Interviewer: What is the target?

Designer: A DUF2399 domain-containing protein from Lachnospiraceae, possibly just one domain of it. Its site combines the strands around leucine, cysteine and tyrosine residues with neighboring helices and loops. Every structure and outcome here is computed by a prediction model, with no experimental check.

Interviewer: The target sequence is MVSCYLIHNLKNSDYTLLCTSGQPRSVAQVLIPYILAGGAEVCYNGDIASDGICIADRLWKKFGDHVHIWRMSPADYVKSLSKEKIGDIGRTKLENISHPILKKTAECMKEKQLAGYQENMLKELLKDMKN

The starting binder, a 94-residue miniprotein, is GEFDLSRFDPDDPDDIRFRVREETDDDGEPFLKITIESPDGSATLAFPPPPDPPRYRLSGDLFRIDDGIVVMTLEELAEFIRAYEIRFVFVIDQ

How do they meet?

Designer: The binder's C-terminal strand, around Val89 to Asp93, makes backbone hydrogen bonds with two target strands, Thr16 to Thr20 and Glu41 to Asn45. Binder Thr44 and Ala46 also pair with the first of these, while the binder's helix rests against target Val30, Tyr34 and Ala37.

Interviewer: The starting design is the current lead. Its Pro10 has no steady contact, and Val91 packs on target Leu18, Val42 and Tyr44. What do P10D and V91I do?

Designer: Predicted affinity is about the same. Asp10 stays unengaged, while Ile91 adds target Ile32. The site seems to tolerate an extra methyl group.

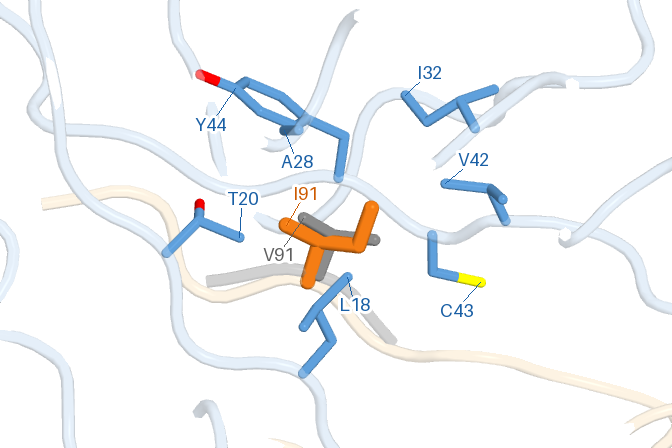
V91I near target Leu18, Ile32, Val42 and Tyr44, with the old side chain gray, the new one orange and target residues blue. These views use one predicted model apiece and draw its polar contacts as dashes; some don't hold up in repeat predictions, and the text doesn't count them.

Interviewer: And E29N with A46Y? Glu29 grazes target Asn12, and Ala46 pairs with the backbone of target Leu17.

Designer: The calculation has no preference. Tyr46 reaches target Ser3, Ile7 and Leu17, but Asn29 only brushes target Lys11, and binder Asp27 loses its salt bridge to that lysine. These changes may cancel.

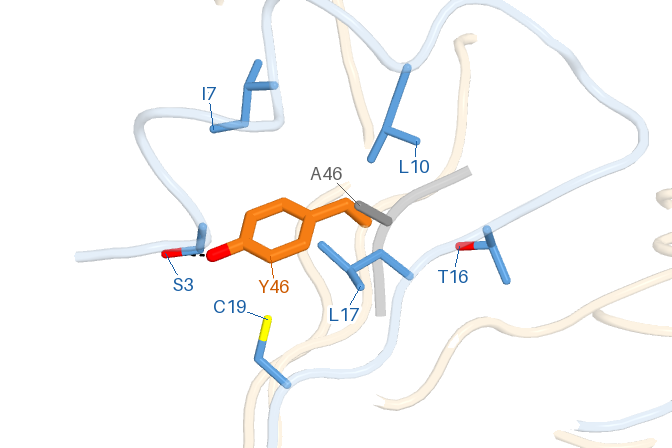
A46Y with target Ser3, Ile7 and Leu17.

Interviewer: Glu2 has no lasting contact, and Glu75 lies against target Tyr34. What about E2A and E75D?

Designer: Affinity is expected to hold steady. Ala2 skims target Gln23, Pro24 and Ser26, and the shorter Asp75 hardly reaches Tyr34, suggesting that this contact matters little.

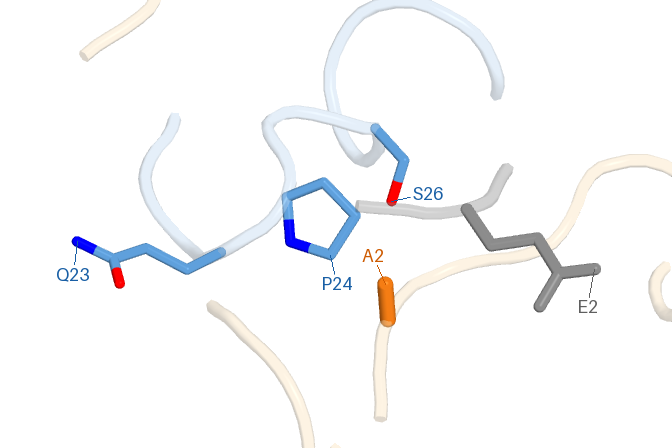
E2A near target Gln23, Pro24 and Ser26, with the old binder laid onto the new pose.

Interviewer: Take R87P, F88R and V91I. Arg87 bonds to the backbone of target Glu41, Phe88 packs on target Tyr15 and Glu41, and Val91 on target Leu18, Val42 and Tyr44.

Designer: No real change is predicted. Pro87 keeps the backbone bond, Arg88 moves to target Cys43, and Ile91 trades Leu18 for target Ile32. Intact strand pairing probably cushions these substitutions.

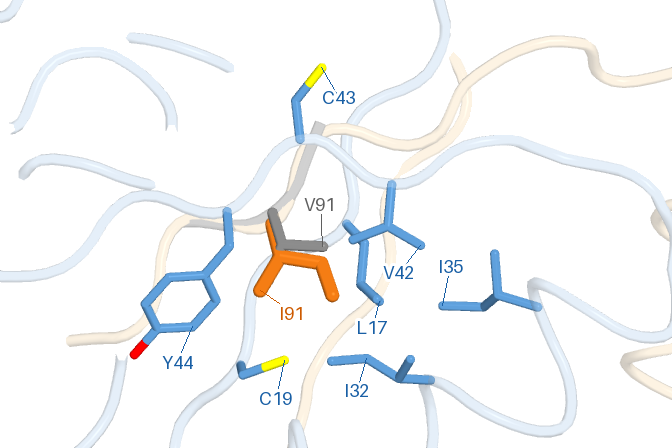
V91I among target Ile32, Val42 and Tyr44.

Interviewer: What of F3V and E75K? Phe3 has no stable contact, and Glu75 touches target Tyr34.

Designer: They leave the calculation essentially unmoved. Val3 finds target Gln29 and Val30, while Lys75 only grazes Tyr34. Charge at position 75 appears unimportant.

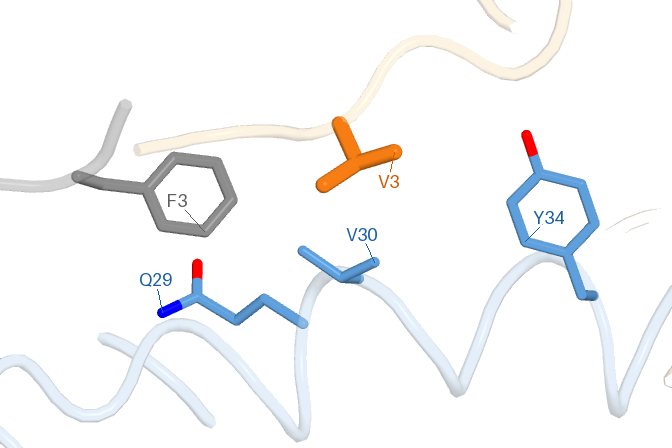
F3V near target Gln29 and Val30, with the old binder superposed on the new pose.

Interviewer: Ala46 pairs with target Leu17. Asp93 hydrogen-bonds to target Thr20 and Tyr44 and, through its backbone, to target Asn45 and Gln118. How do A46I and D93V fare?

Designer: They give neither a predicted gain nor a loss. Ile46 adds no packing. Val93 keeps the backbone bonds and packs on target Arg25 and Tyr44, perhaps compensating for the missing side-chain bonds.

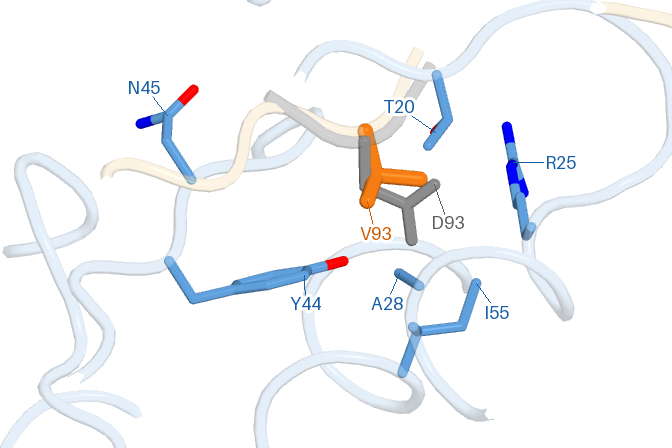
D93V with target Thr20, Arg25, Tyr44 and Asn45.

Interviewer: And L45Q with E75F? Leu45 packs on target Thr16 and Leu18, and Glu75 on target Tyr34.

Designer: That variant is expected to reduce affinity. Phe75 still meets Tyr34, but Gln45 loses steady contact and the pose shifts. A polar amide probably suits Leu18 poorly, though either mutation could be responsible.

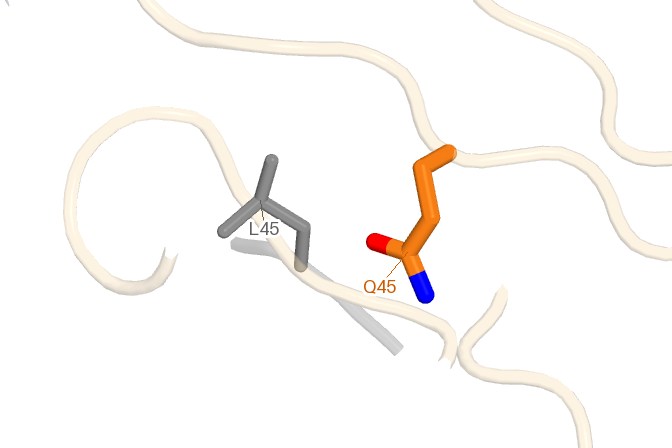
L45Q, with the old binder laid onto the new pose and no target residue close enough to draw.

Interviewer: Consider F8M, S42Q and E75D. Phe8 has no regular partner, Ser42 hydrogen-bonds to target Ser21, and Glu75 meets target Tyr34.

Designer: Modelled affinity stays level. Met8 remains unengaged and Asp75 scarcely touches Tyr34. Gln42 preserves the bonds to Ser21, so one polar side chain can apparently replace another there.

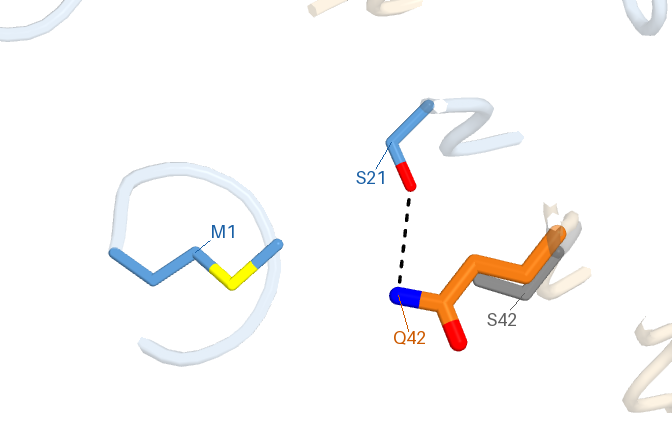
S42Q beside target Met1 and Ser21.

Interviewer: What about L5A, D25S and F90A? Leu5 has no steady contact, and Asp25 rests on target His8. Phe90 packs on target Tyr15, Cys43, Trp70 and Met129.

Designer: They bring a predicted gain, and this variant becomes the current lead. Ala90 gives up Cys43 but keeps the other partners and its backbone bonds to target Thr16 and Leu18. Ala5 stays free, Ser25 stays on His8, and nearby binder Glu23 and Asp26 gain hydrogen bonds to target His8 and Asn9, respectively. A smaller residue may let the strand settle more comfortably, but no mutation is isolated.

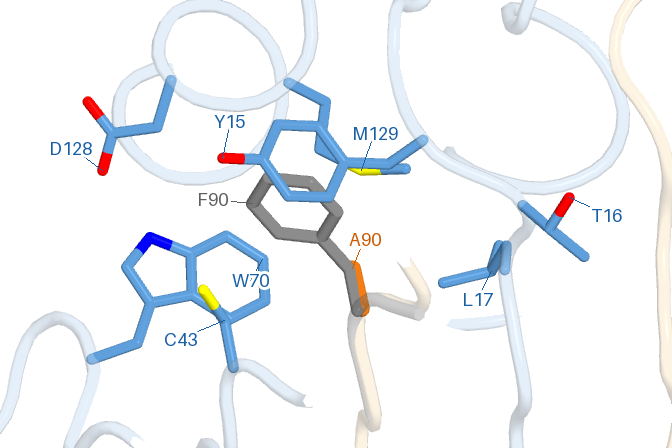
F90A with target Tyr15, Cys43, Trp70 and Met129.

Interviewer: In that lead, Asp9 lacks a stable contact, while Ala46 touches target Ile7 and pairs with target Leu17. What do D9A and A46Y do?

Designer: The calculation favors them, so both carry forward into the current lead. Tyr46 packs on target Ile7, Leu17 and Cys19, a nonpolar patch suited to a ring. Ala9 brushes target Tyr34, and binder Phe3 settles on target Pro33, Leu36 and His66. Since A46Y made no predicted difference alongside E29N, the benefit may depend on D9A or the background.

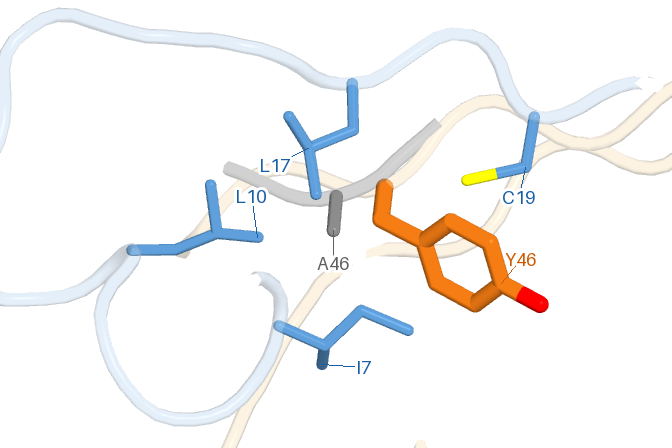
A46Y against target Ile7, Leu17 and Cys19.

Interviewer: Then F3L, F47D and L74Y? Phe3 has those new partners, Phe47 packs on target Thr16, and Leu74 on target Val30 and Tyr34.

Designer: The result is a large predicted loss. Leu3 exchanges Pro33 for target Phe63, Tyr74 keeps both partners, and Asp47 hardly reaches Thr16. Replacing a ring with a charge beside the paired strands may be costly, although the other mutations could contribute.

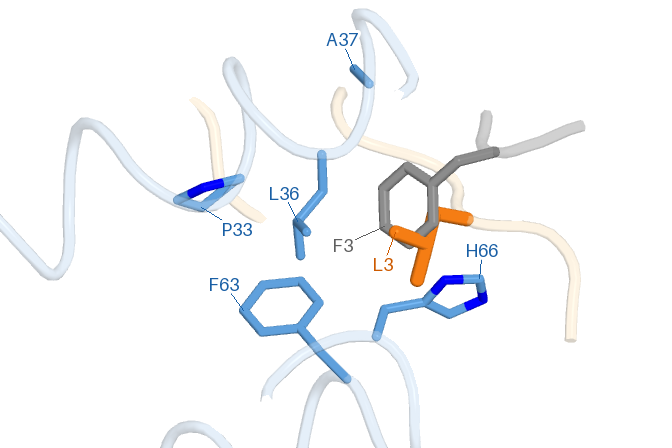
F3L with target Pro33, Leu36, Phe63 and His66.

Interviewer: Phe18 touches target Leu31, Leu74 touches target Val30 and Tyr34, and Ile92 packs on target Leu6 and Trp70. What happens with F18I, L74A and I92N?

Designer: They are strongly disfavored by the calculation. No reliable pose emerges, so new contacts cannot be described. Shrinking two hydrophobic residues and making another polar plausibly removes too much packing.

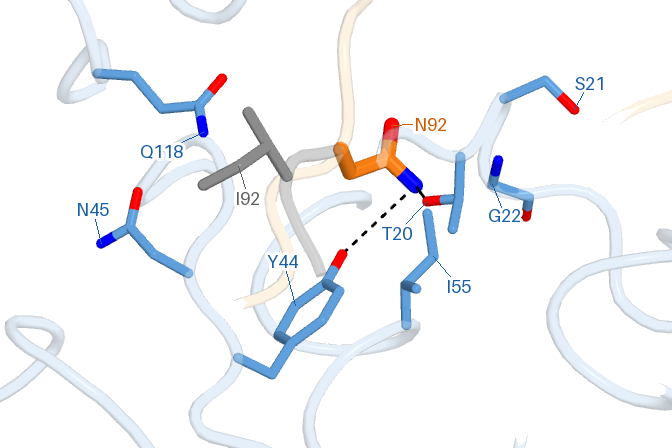
I92N with target Thr20, Tyr44 and Asn45.

Interviewer: And G1F, R82L and I92Q? Gly1 is unengaged, Arg82 bonds to the backbone of target Ala37 and touches target Gly38, and Ile92 sits on target Leu6 and Trp70.

Designer: This variant is expected to reduce affinity sharply, and its placement is also uncertain. Both variants with an amide at 92 lack a dependable pose, suggesting a need for a hydrophobic residue. Still, leucine cannot make Arg82's side-chain bond, which might also matter.

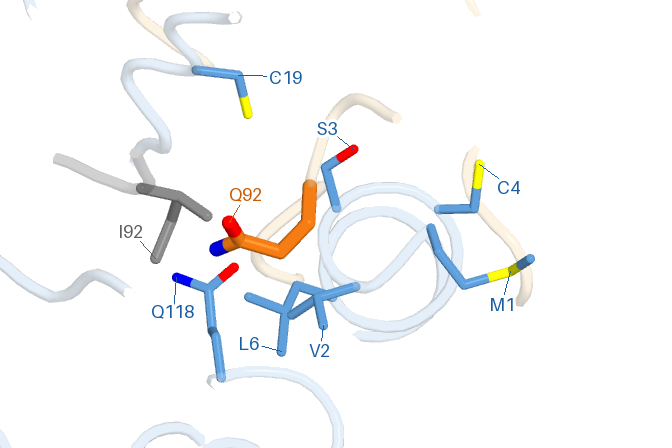
I92Q near target Leu6 and Cys19, with the variant laid onto the earlier design's pose.

Interviewer: What about F3W and D93L? Phe3 packs on target Pro33, Leu36 and His66, and Asp93 bonds to target Thr20, Tyr44, Asn45 and Gln118.

Designer: Predicted affinity falls steeply. Trp3 extends to target Ala37 and Phe63. Leu93 turns toward target Pro24 and Ile55, keeping only Asn45 among its former partners. The tolerated valine retained Tyr44 and Gln118, so leucine's shape may be the trouble, though tryptophan's bulk cannot be excluded.

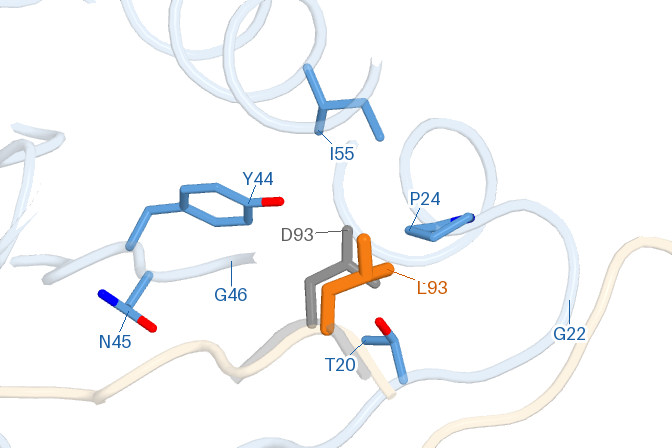
D93L with target Pro24, Tyr44, Asn45 and Ile55.

Interviewer: Take F3A and L77F. Phe3 occupies that same patch, and Leu77 skims target Leu31, Tyr34 and Ile35.

Designer: The calculation disfavors the pair. Phe77 packs on those residues, but Ala3 loses hold, and binder Ala5 and Phe8 shed contacts too. Phe3 may help anchor the N-terminal loop in this lead.

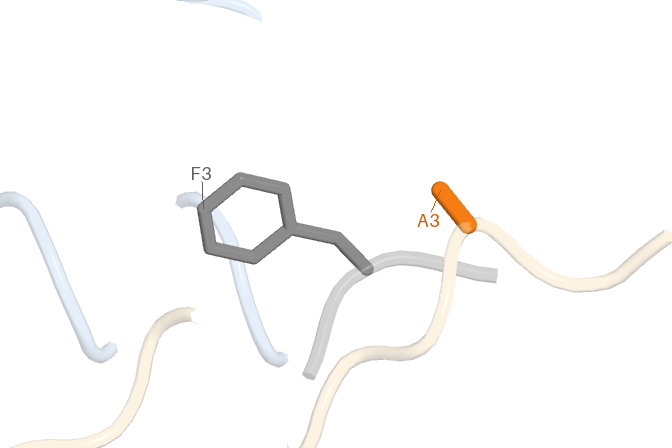
F3A, with the old binder laid onto the new pose and no target residue near enough to show.

Interviewer: Glu29 now packs on target Lys11, while Ser42 grazes target Thr20, Ser21 and Val27. How do E29D and S42E fare?

Designer: They are expected to enhance affinity, making this the current lead. Asp29 forms a salt bridge with Lys11, which binder Pro49 also contacts. Glu42 remains peripheral. The shorter acid may position its charge better, though the mutations are not separated.

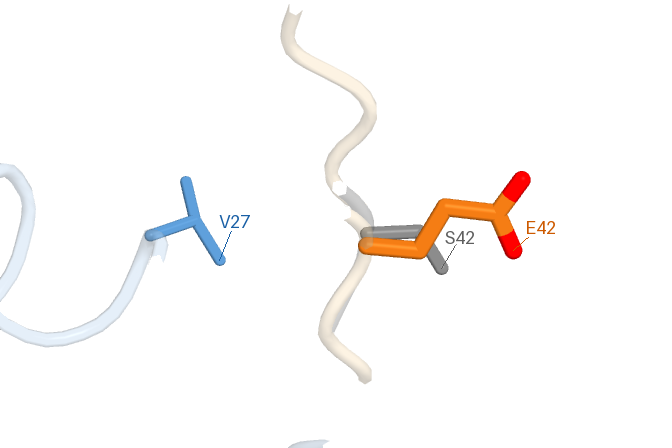
S42E near target Val27.

Interviewer: And L77F with F88R? Leu77 brushes target Leu31 and Ile35, and Phe88 packs on target Asp14, Tyr15 and Glu41.

Designer: That is a predicted loss. Phe77 packs on both neighbors, and Arg88 drops Glu41 but gains a salt bridge to Asp14 and a hydrogen bond to Tyr15. Binder Arg82 loses its backbone bond to target Gly38. Both variants containing L77F are disfavored, so its bulk may displace the helix, but the contacts alone do not settle this.

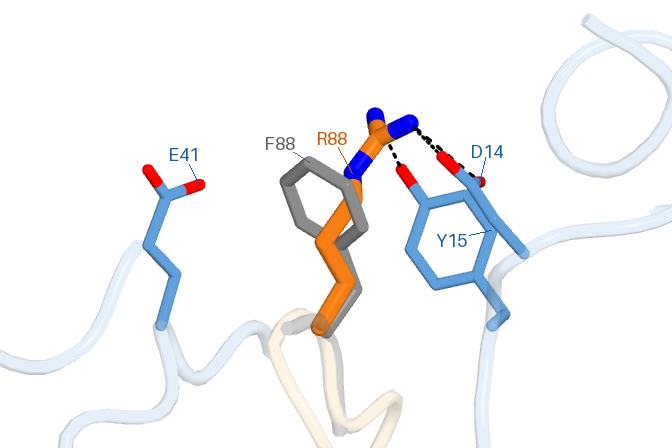
F88R with target Asp14, Tyr15 and Glu41.

Interviewer: What of E42Q and V91G? Glu42 lightly touches target Thr20, Ser21 and Val27, and Val91 packs on target Leu18 and Tyr44.

Designer: The predicted loss is large. Gln42 makes a backbone bond to Ser21. Gly91 keeps its strand pairing but loses the packing, and binder Asp93 releases target Gln118. Glutamine at 42 was tolerated earlier, so a cavity and a floppier strand at 91 are the likelier causes.

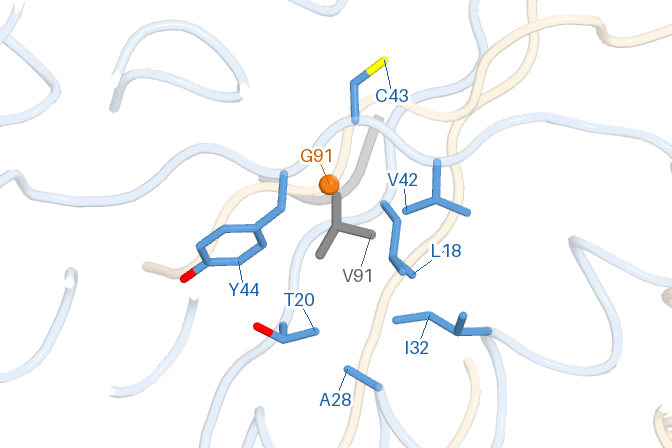
V91G among target Leu18, Val42 and Tyr44.

Interviewer: Which design comes out best overall?

Designer: The one carrying L5A, D9A, D25S, E29D, S42E, A46Y and F90A, with a large predicted gain over the start and a confidently modelled interface.

Its sequence is GEFDASRFAPDDPDDIRFRVREETSDDGDPFLKITIESPDGEATLYFPPPPDPPRYRLSGDLFRIDDGIVVMTLEELAEFIRAYEIRFVAVIDQ

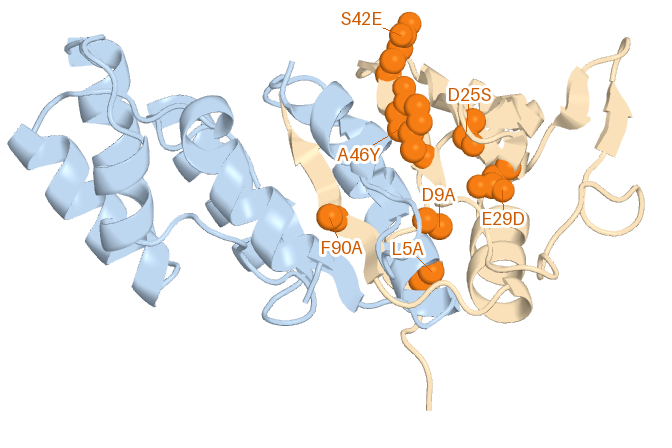
The final complex, with the target pale blue, the binder pale orange and side chains that differ from the start as orange spheres.

Interviewer: So what does this target want from a binder?

Designer: The predictions favor a strand at binder positions 88 to 93 paired with both target strands. It carries valine or isoleucine at 91 against target Tyr44 and a hydrophobic residue at 92 against target Leu6 and Trp70. Alanine suffices at 90, and 93 takes aspartate or, in the starting background, valine.

Around that strand, they favor nonpolar residues at 45 and 47, tyrosine at 46 against target Ile7 and Cys19, phenylalanine at 3 against target Pro33 and Leu36, and aspartate at 29 facing target Lys11. The favored helix keeps Leu74 on target Tyr34 and Arg82 at target Ala37, while 75 accepts either charge.

They argue against glycine at 91, polar replacements at 45, 47 or 92, leucine at 93 and phenylalanine at 77. Each appears only alongside other mutations, so these warnings are inferences.